# Designing a minibinder for a Pantoea ananas tail fiber assembly protein

The target is a tail fiber assembly protein from Pantoea ananas, or possibly one domain of it.

Target sequence: MTKFITVGVNGEITGMYLDDPGGGVELSNEDWNSVGPGYTYFDGKLTPPPEPTDEEIKAQHEAEVKFFNEIEKESRLSFATKKIVVWQTKLLIGRKLTDSESLSLNNWMDYIDALHSIDADTSDKLSWPVAPD

Starting minibinder, 66 residues: SRRLGVSPEELREAFAEARERKGPRRPVILAVVERLGGRVSPEEFPESLRPYVRFSLEQVRARRQQ

Predicted structure:
Amino acid sequence: MTKFITVGVNGEITGMYLDDPGGGVELSNEDWNSVGPGYTYFDGKLTPPPEPTDEEIKAQHEAEVKFFNEIEKESRLSFATKKIVVWQTKLLIGRKLTDSESLSLNNWMDYIDALHSIDADTSDKLSWPVAPD
Amino acid sequence: SRRLGVSPEELREAFAEARERKGPRRPVILAVVERLGGRVSPEEFPESLRPYVRFSLEQVRARRQQ
């Protein structure tokens, strides 16, 4: 499998391809797996962007952790919503829940309330409530 | 409503796998986009991550057209 890039006049990478695009440069597998935003290409050599400062590394890490916290909260809320949908539908169309179904719905609603109380807009590691059975 | 071509559960799983395989110097998000087969778009991510998402999508797109 061959890997190609196209390169602009300032060495910037303008396109990436697995077939010869015409006017492109072939990359080794190692270079293809290493290349990323800000890399430049001149005379057969990929050059990484300037090494990030410690502050930039920290900021990148914090952004990833924050995003992960948001995904974790959303994933748990999505799962909980799916667990209660049949009971919501029964109530909407005028059916009654059994005592067992009502208990389960209340337990899942308590879980949802607990999730909503957590502010996921943070780069801190969060502790998540335990889902009902 | 903000999620996208993948479920939140699948996205969480992709992050967990990517953290295990990538070294500390390469952003985890690159592996996440690769794992998801490009079923996401840059707008679905915080602005600081979008350049990495775009870059990974270029590589995924190239692979798919083979």
């Amino acid at each position: 499998m061959t890997k190609f890039i196209t390169v602009g006049v300032n060495g910037e990478i303008t396109g990436m391809y697995l077939d010869d695009p015409g006017g492109g440069v072939e990359l080794s597998n190692e270079d293809w797996n290493s290349v990323g935003p800000g890399y430049t290409y001149f005379d057969g050599k990929l050059t990484p962007p300037p090494e990030p400062t410690d502050e930039e590394i920290k900021a990148q890490h914090e952004a990833e952790v924050k995003f992960f916290n948001e995904i974790e909260k959303e994933s748990r809320l999505s799962f909980a919503t799916k667990k209660i949908v049949v009971w919501q539908t029964k109530l909407l169309i005028g059916r009654k829940l059994t005592d067992s179904e009502s208990l389960s719905l209340n337990n899942w609603m308590d879980y949802i309330d607990a999730l909503h109380s957590i502010d996921a807009d943070t780069s801190d590691k969060l502790s998540w409530p335990v889902a009902p059975d | 409503s903000r999620r996208l071509g993948v479920s939140p559960e699948e996205l969480r799983e992709a992050f967990a796998e990517a953290r295990e395989r990538k070294g500390p110097r390469r952003p985890v998000i690159l592996a996440v986009v690769e794992r998801l087969g490009g079923r996401v778009s840059p707008e679905e991510f915080p602005e600081s991550l979008r350049p990495y998402v775009r870059f990974s999508l270029e590589q995924v797109r190239a692979r798919r057209q083979q």

The site on the target has three parts: a helical stretch from Gln60 to Ser75, a loop from Val35 to Gly38, and a strand with its flanking residues from Ile13 to Asp19.

All structures and binding outcomes here are computed rather than measured. Each mutant is compared with the parent sequence, meaning the best binder up to that point.

## 1. Gln59 to Asn

Binder Gln59, in helix 3, is shortened to Asn. Its contacts are unknown, because the starting binder cannot be placed reliably on the target. With this replacement applied, binding is predicted to be reduced. The mutant's placement is also uncertain, leaving no structural explanation.

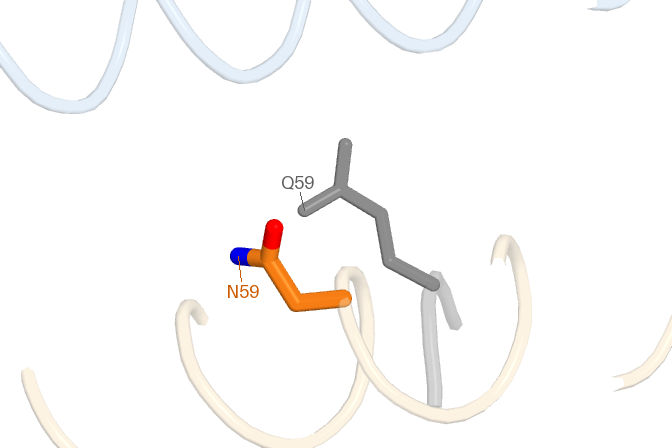
Gln59 to Asn is overlaid with the old side chain gray and the new one orange; target residues, blue when drawn, are too distant to appear. Here and below, any dashes link polar atoms that lie close in one sampled model; the text goes by what most predictions agree on, which may be fewer bonds.

## 2. Phe45 to Asp

Binder Phe45, a loop residue with no known partner, becomes Asp. The Asp45 form is predicted to grip the target less tightly. Trading an aromatic ring for a charge may remove useful nonpolar surface, but there is no dependable pose to confirm this.

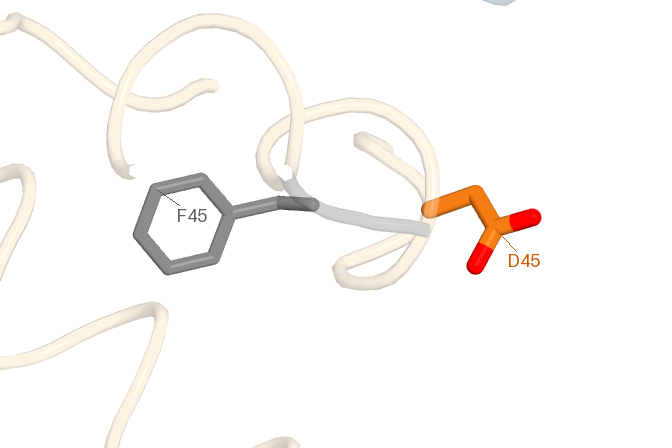
Phe45 to Asp is overlaid, with no target residue close enough to draw.

## 3. Ser48 to Gly and Gln59 to Asn

Both replacements fall in binder helix 3, whose contacts are undefined. The modelled complex is likely looser than with the parent sequence, and its geometry remains uncertain. Glycine can destabilize a helix, but Asn59 is unfavorable alone, so Gly48 need not be responsible.

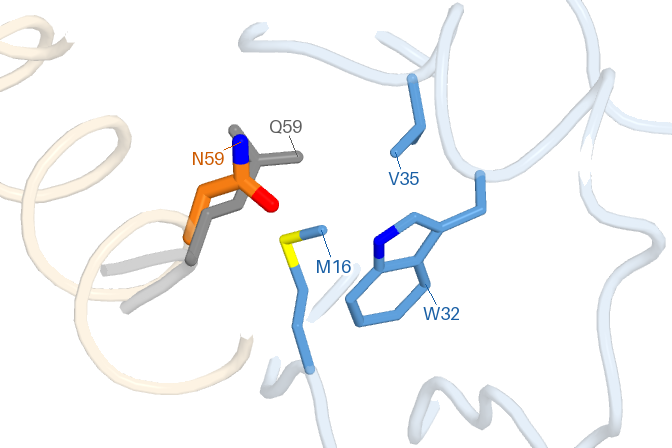
Gln59 to Asn is shown with target Met16, Trp32 and Val35.

## 4. Phe55 to Ile

Binder Phe55, also in helix 3 and without assignable contacts, becomes Ile. Scoring this replacement suggests poorer predicted binding. No reliable pose emerges, though the result hints that hydrophobicity alone is insufficient here.

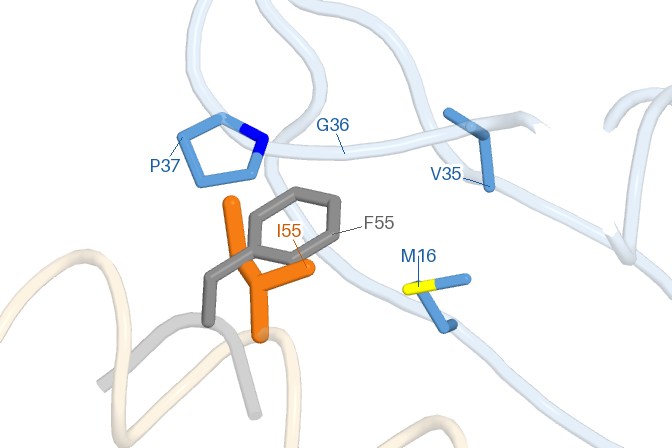
Phe55 to Ile is shown with target Met16, Val35, Gly36 and Pro37.

## 5. Glu9 to Arg and Ala62 to Glu

This mutant reverses a charge in binder helix 1 and adds one in helix 3, at positions with unknown partners. With both applied, binding is expected to be reduced. The placement stays too uncertain to explain why.

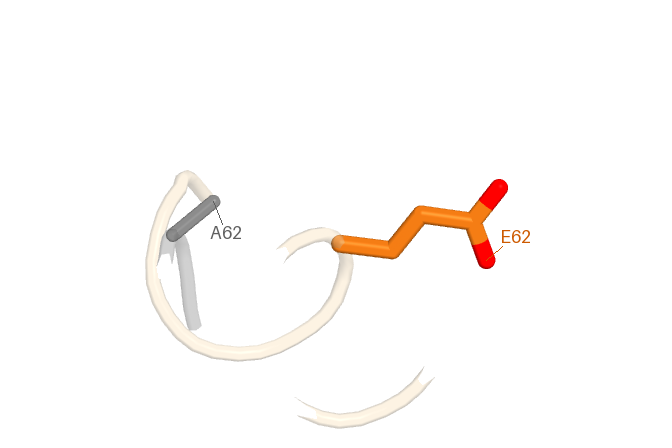
Ala62 to Glu is overlaid, with no target residue in drawing range.

## 6. Arg26 to Glu

Binder Arg26, in helix 2 and without known contacts, takes the opposite charge. The Glu26 form is predicted to grip the target more tightly and becomes the parent sequence.

The binder now has a credible pose, although Glu26 makes no consistent contact with the target. The effect may be indirect: one less positive charge in an arginine-rich segment could steady the binder's fold.

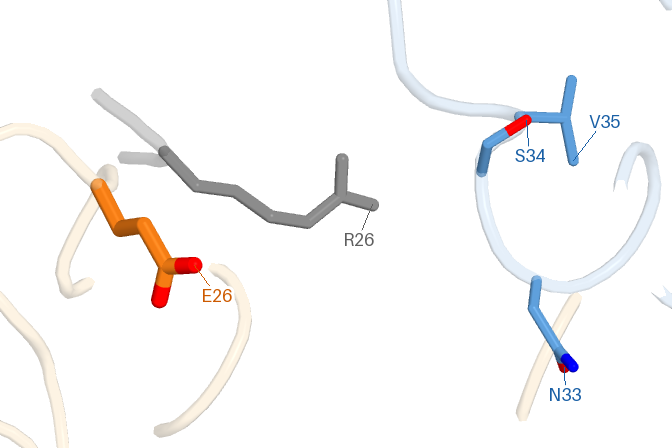
Arg26 to Glu is shown with target Asn33, Ser34 and Val35.

## 7. Arg12 to Asp and Phe45 to Ile

Binder Arg12, in helix 1, lies against target Phe68 and Glu72 and forms a salt bridge with the latter. Binder Phe45 rests on target Phe67. The complex bearing Asp12 and Ile45 is predicted to be far looser than with the parent sequence.

The defined pose is lost. Asp could repel target Glu72, and Ile gives up an aromatic pairing, but the two effects cannot be separated.

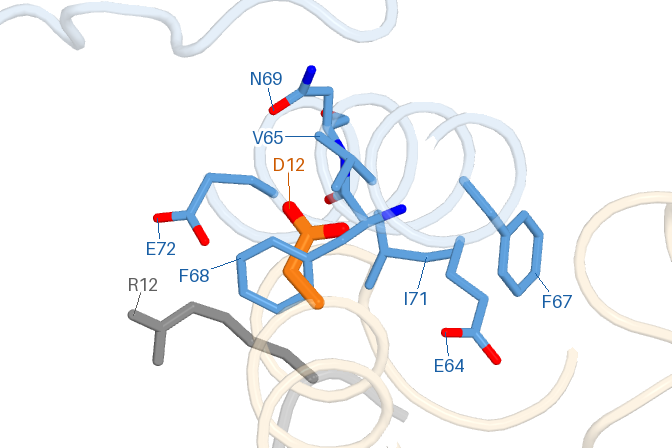
Arg12 to Asp is laid onto the parent's pose, with target residues including Phe67, Phe68 and Glu72.

## 8. Arg12 to His and Pro46 to Glu

Binder Arg12, the partner of target Phe68 and Glu72, becomes His. Binder Pro46, a loop residue touching target Phe67, becomes Glu. Scoring the pair suggests much poorer predicted binding.

This mutant has no trustworthy placement. His is short and mostly neutral, so it probably cannot keep the salt bridge, while Glu46 may suit an aromatic neighbor poorly. Either could account for the loss.

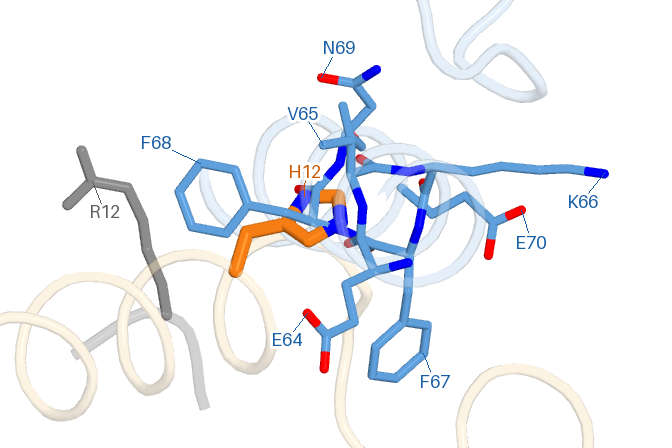
Arg12 to His is laid onto the parent's pose, with target residues Glu64 through Glu70.

## 9. Phe45 to Val and Tyr52 to Thr

Binder Phe45 contacts target Phe67, and binder Tyr52, in helix 3, contacts target Pro37 and Gln60. With Val and Thr in their places, computed binding is greatly reduced. The pose becomes uncertain, plausibly because the smaller side chains cannot fill the space left by one or both rings.

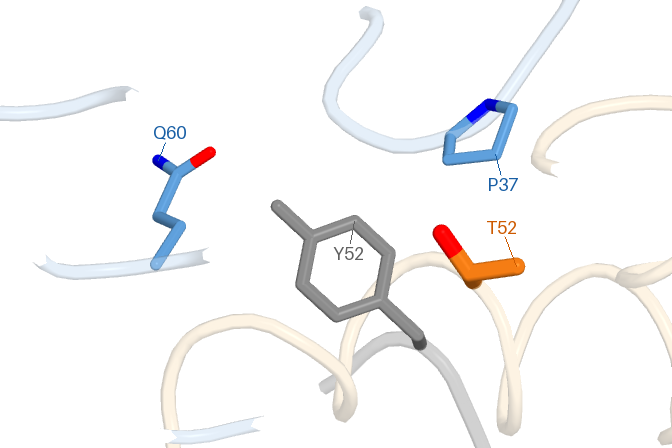
Tyr52 to Thr is shown with target Pro37 and Gln60.

## 10. Glu9 to Asn and Glu58 to Leu

Binder Glu9 only grazes target Ser75, and binder Glu58, in helix 3, brushes target Thr14, Gly15 and Met16. The form with Asn9 and Leu58 is predicted to grip the target far more tightly, and both replacements are carried forward.

Asn9 hydrogen bonds to target Ser75, while Leu58 settles along target Ile13 through Met16. Elsewhere, binder Arg25 gains a salt bridge to target Glu64, and binder Glu26 and Arg12 meet target Pro37 and Ser75, respectively. Some contacts disappear, including that of binder Arg12 with target Phe68. Leucine probably covers the strand more comfortably than a carboxylate does, but this mutant alone cannot apportion the credit.

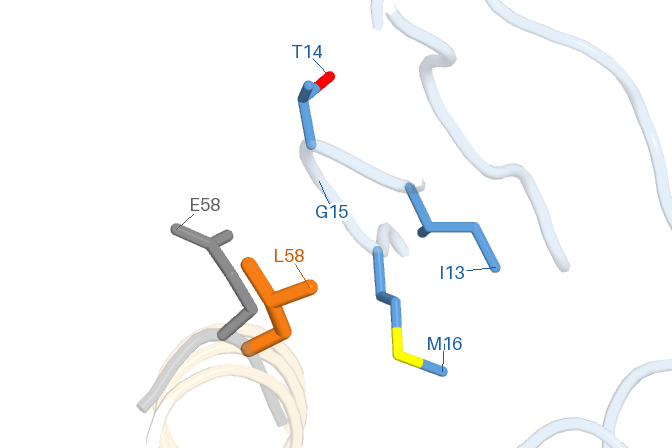
Glu58 to Leu is shown with target Ile13, Thr14, Gly15 and Met16.

## 11. Ala16 to Arg

Binder Ala16, in helix 1, has no persistent target contact. The modelled complex bearing Arg16 is likely little different in strength from that of the parent sequence, which is retained. Arg finds no stable partner either, which may explain the tolerance.

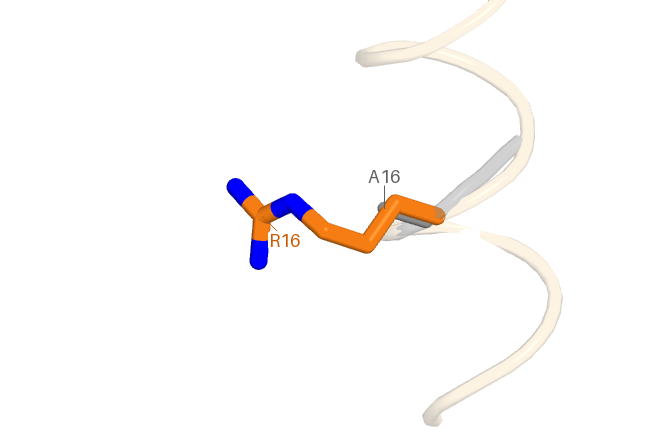
Ala16 to Arg is shown, with no target residue near enough to draw.

## 12. Phe15 to Val and Glu44 to Asp

Binder Phe15, in helix 1, sits against target Phe68, and binder Glu44, in a loop, skims target Phe67. Scoring Val15 with Asp44 suggests poorer predicted binding.

Both contacts persist, and binder Gln59 now reaches target Met16. Val may cover the target's ring less fully than Phe does, though Asp44 could also contribute.

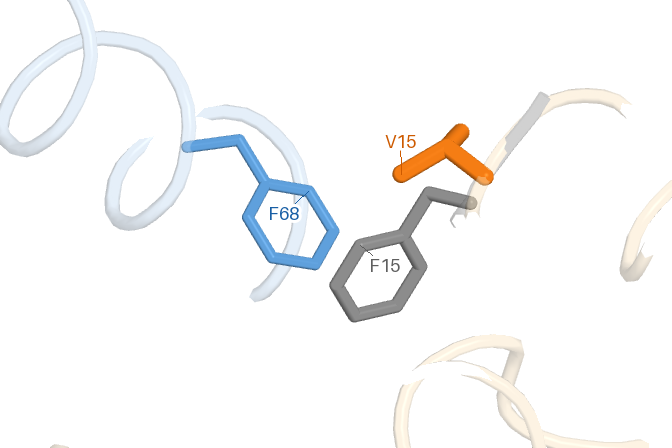
Phe15 to Val is overlaid beside target Phe68.

## 13. Phe15 to Val

Here binder Phe15, the neighbor of target Phe68, is replaced alone. With Val applied, binding is predicted to be reduced, so this replacement is harmful without Asp44.

Val15 still touches target Phe68, now joined by binder Val28. Target Glu64 gains hydrogen bonds to the binder's backbone but loses its salt bridge with binder Arg25. The larger ring seems to support the surrounding interface as well as its own contact.

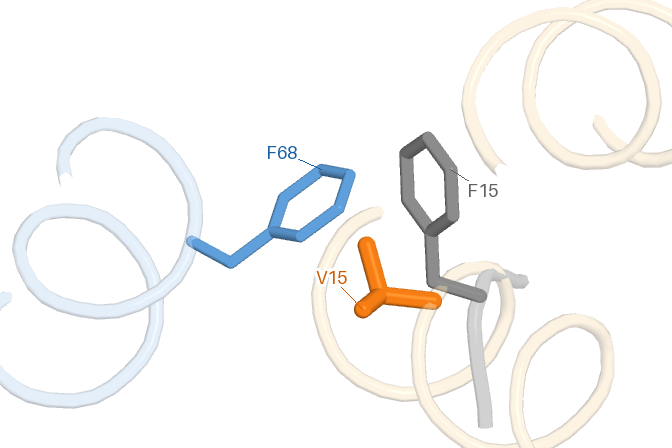
Phe15 to Val is shown with target Phe68.

## 14. Lys22 to Tyr and Pro24 to Asp

Binder Lys22 and Pro24 lie in the loop before helix 2, and neither has a lasting target contact. The form with Tyr22 and Asp24 is predicted to grip the target more tightly and becomes the parent sequence.

Neither new residue engages the target consistently, and binder Arg12 loses its packing against target Ser75, so contacts do not explain the gain. A more favorable loop conformation is one possibility.

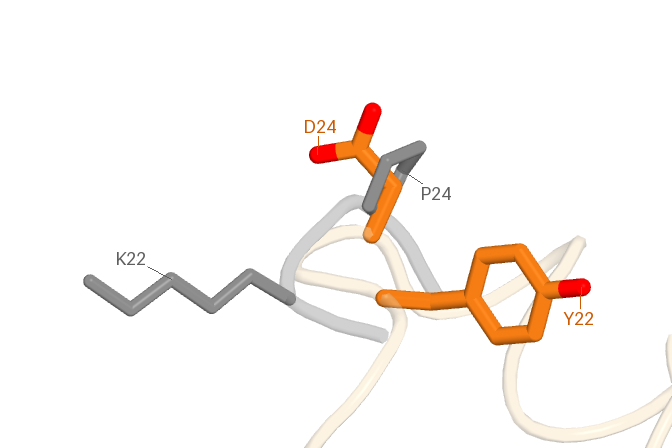
Lys22 to Tyr and Pro24 to Asp are shown, with no target residue in drawing range.

## 15. Asn9 to Glu

Binder Asn9, which hydrogen bonds to target Ser75, reverts to Glu. The resulting complex is expected to be about as tight as with the parent sequence, and Asn9 stays.

Glu9 lies against target Ser75, Ser78 and Phe79, hydrogen bonds to Ser78 and the Phe79 backbone, and forms a salt bridge with target Lys82. Desolvation, or the approach of binder Arg12 to target Arg76, may offset these gains. The neutral reversion also suggests that Leu58 supplies most of the benefit in mutant 10.

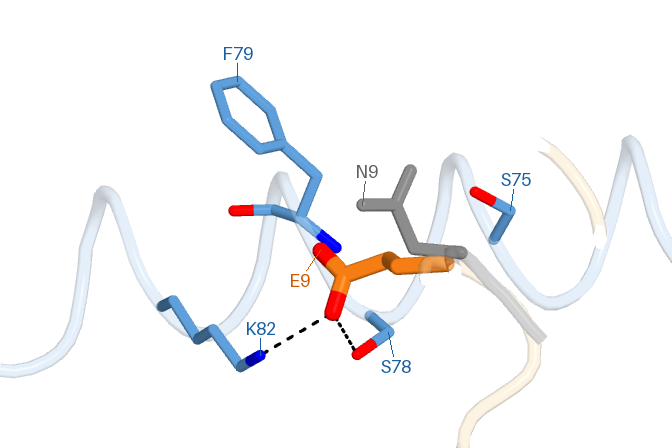
Asn9 to Glu is shown with target Ser75, Ser78, Phe79 and Lys82.

## 16. Asn9 to Glu and Phe15 to Val

Binder Asn9 and Phe15 contact target Ser75 and Phe68, respectively. Scoring Glu9 with Val15 suggests far poorer predicted binding.

The binder shifts. Val15 still meets target Phe68, but Glu9 has no regular partner, binder Arg19 leaves target Phe68, and the bridge from binder Arg25 to target Glu64 breaks. Since Glu9 alone is tolerated, Val15 is the likelier cause, perhaps aggravated by the combination.

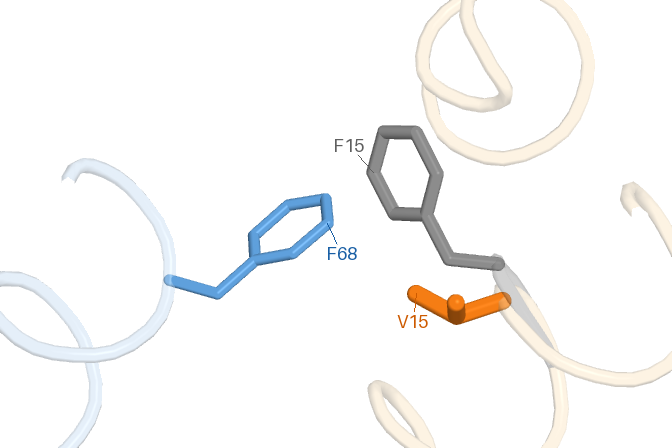
Phe15 to Val is overlaid next to target Phe68.

## 17. Ala16 to Arg

Binder Ala16 still lacks a stable target contact in the parent sequence, which now carries Tyr22 and Asp24. With Arg16 applied, binding is predicted to be sharply reduced.

Arg16 only brushes target Phe68. Binder Arg19 loses that ring, binder Arg25 loses its bridge to target Glu64, and binder Arg12 nears the like charge of target Arg76. The same replacement is neutral in mutant 11, so its cost apparently depends on the neighboring loop.

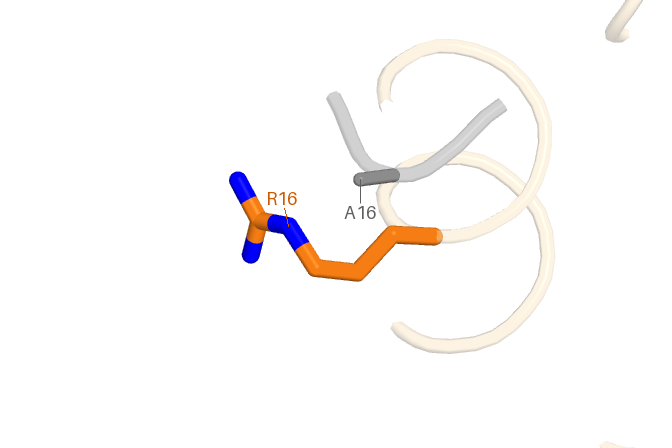
Ala16 to Arg is shown, with no target residue close enough to appear.

## The best design and what the target favors

Mutant 14 is the best design, with far better predicted binding than the start and a confidently modelled interface. It carries Glu9 to Asn, Lys22 to Tyr, Pro24 to Asp, Arg26 to Glu and Glu58 to Leu.

Final sequence: SRRLGVSPNELREAFAEARERYGDREPVILAVVERLGGRVSPEEFPESLRPYVRFSLLQVRARRQQ

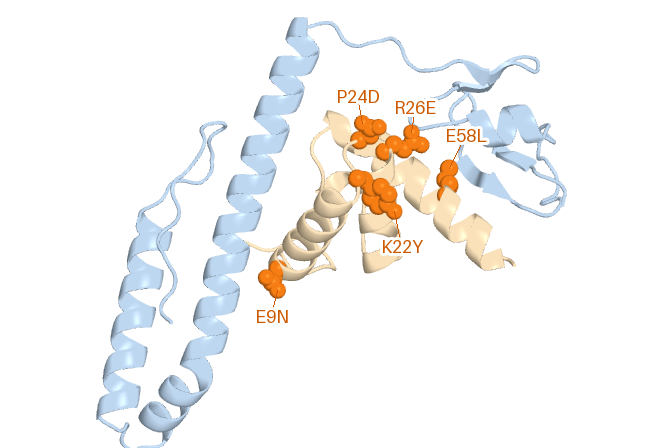
The final complex is shown with the target pale blue, the binder pale orange and side chains that differ from the start as orange spheres.

The predictions favor nonpolar coverage across the site. On the target helix, Phe68 takes binder Phe15, and Phe67 takes binder Leu11, Phe45 and Pro46. Binder Pro51, Tyr52 and Phe55 gather around target Pro37, and binder Leu58 covers the strand around target Met16. Single replacements support keeping Phe at binder positions 15, 45 and 55, while the case for Tyr52 and Leu58 is less direct.

Among polar contacts, the favored model keeps binder Arg12 beside target Glu72 and Ser75, and binder Arg25 and Ser48 bonded to target Glu64. Binder position 9 accepts Asn or Glu when Phe15 is present. Binder Glu26, and Tyr22 with Asp24, appear to help indirectly.

The predictions argue against shrinking the binder's interface aromatics, shortening Gln59 to Asn, or combining Arg16 with the altered loop. Replacing binder Arg12 or Pro46 also looks risky, although neither is changed alone.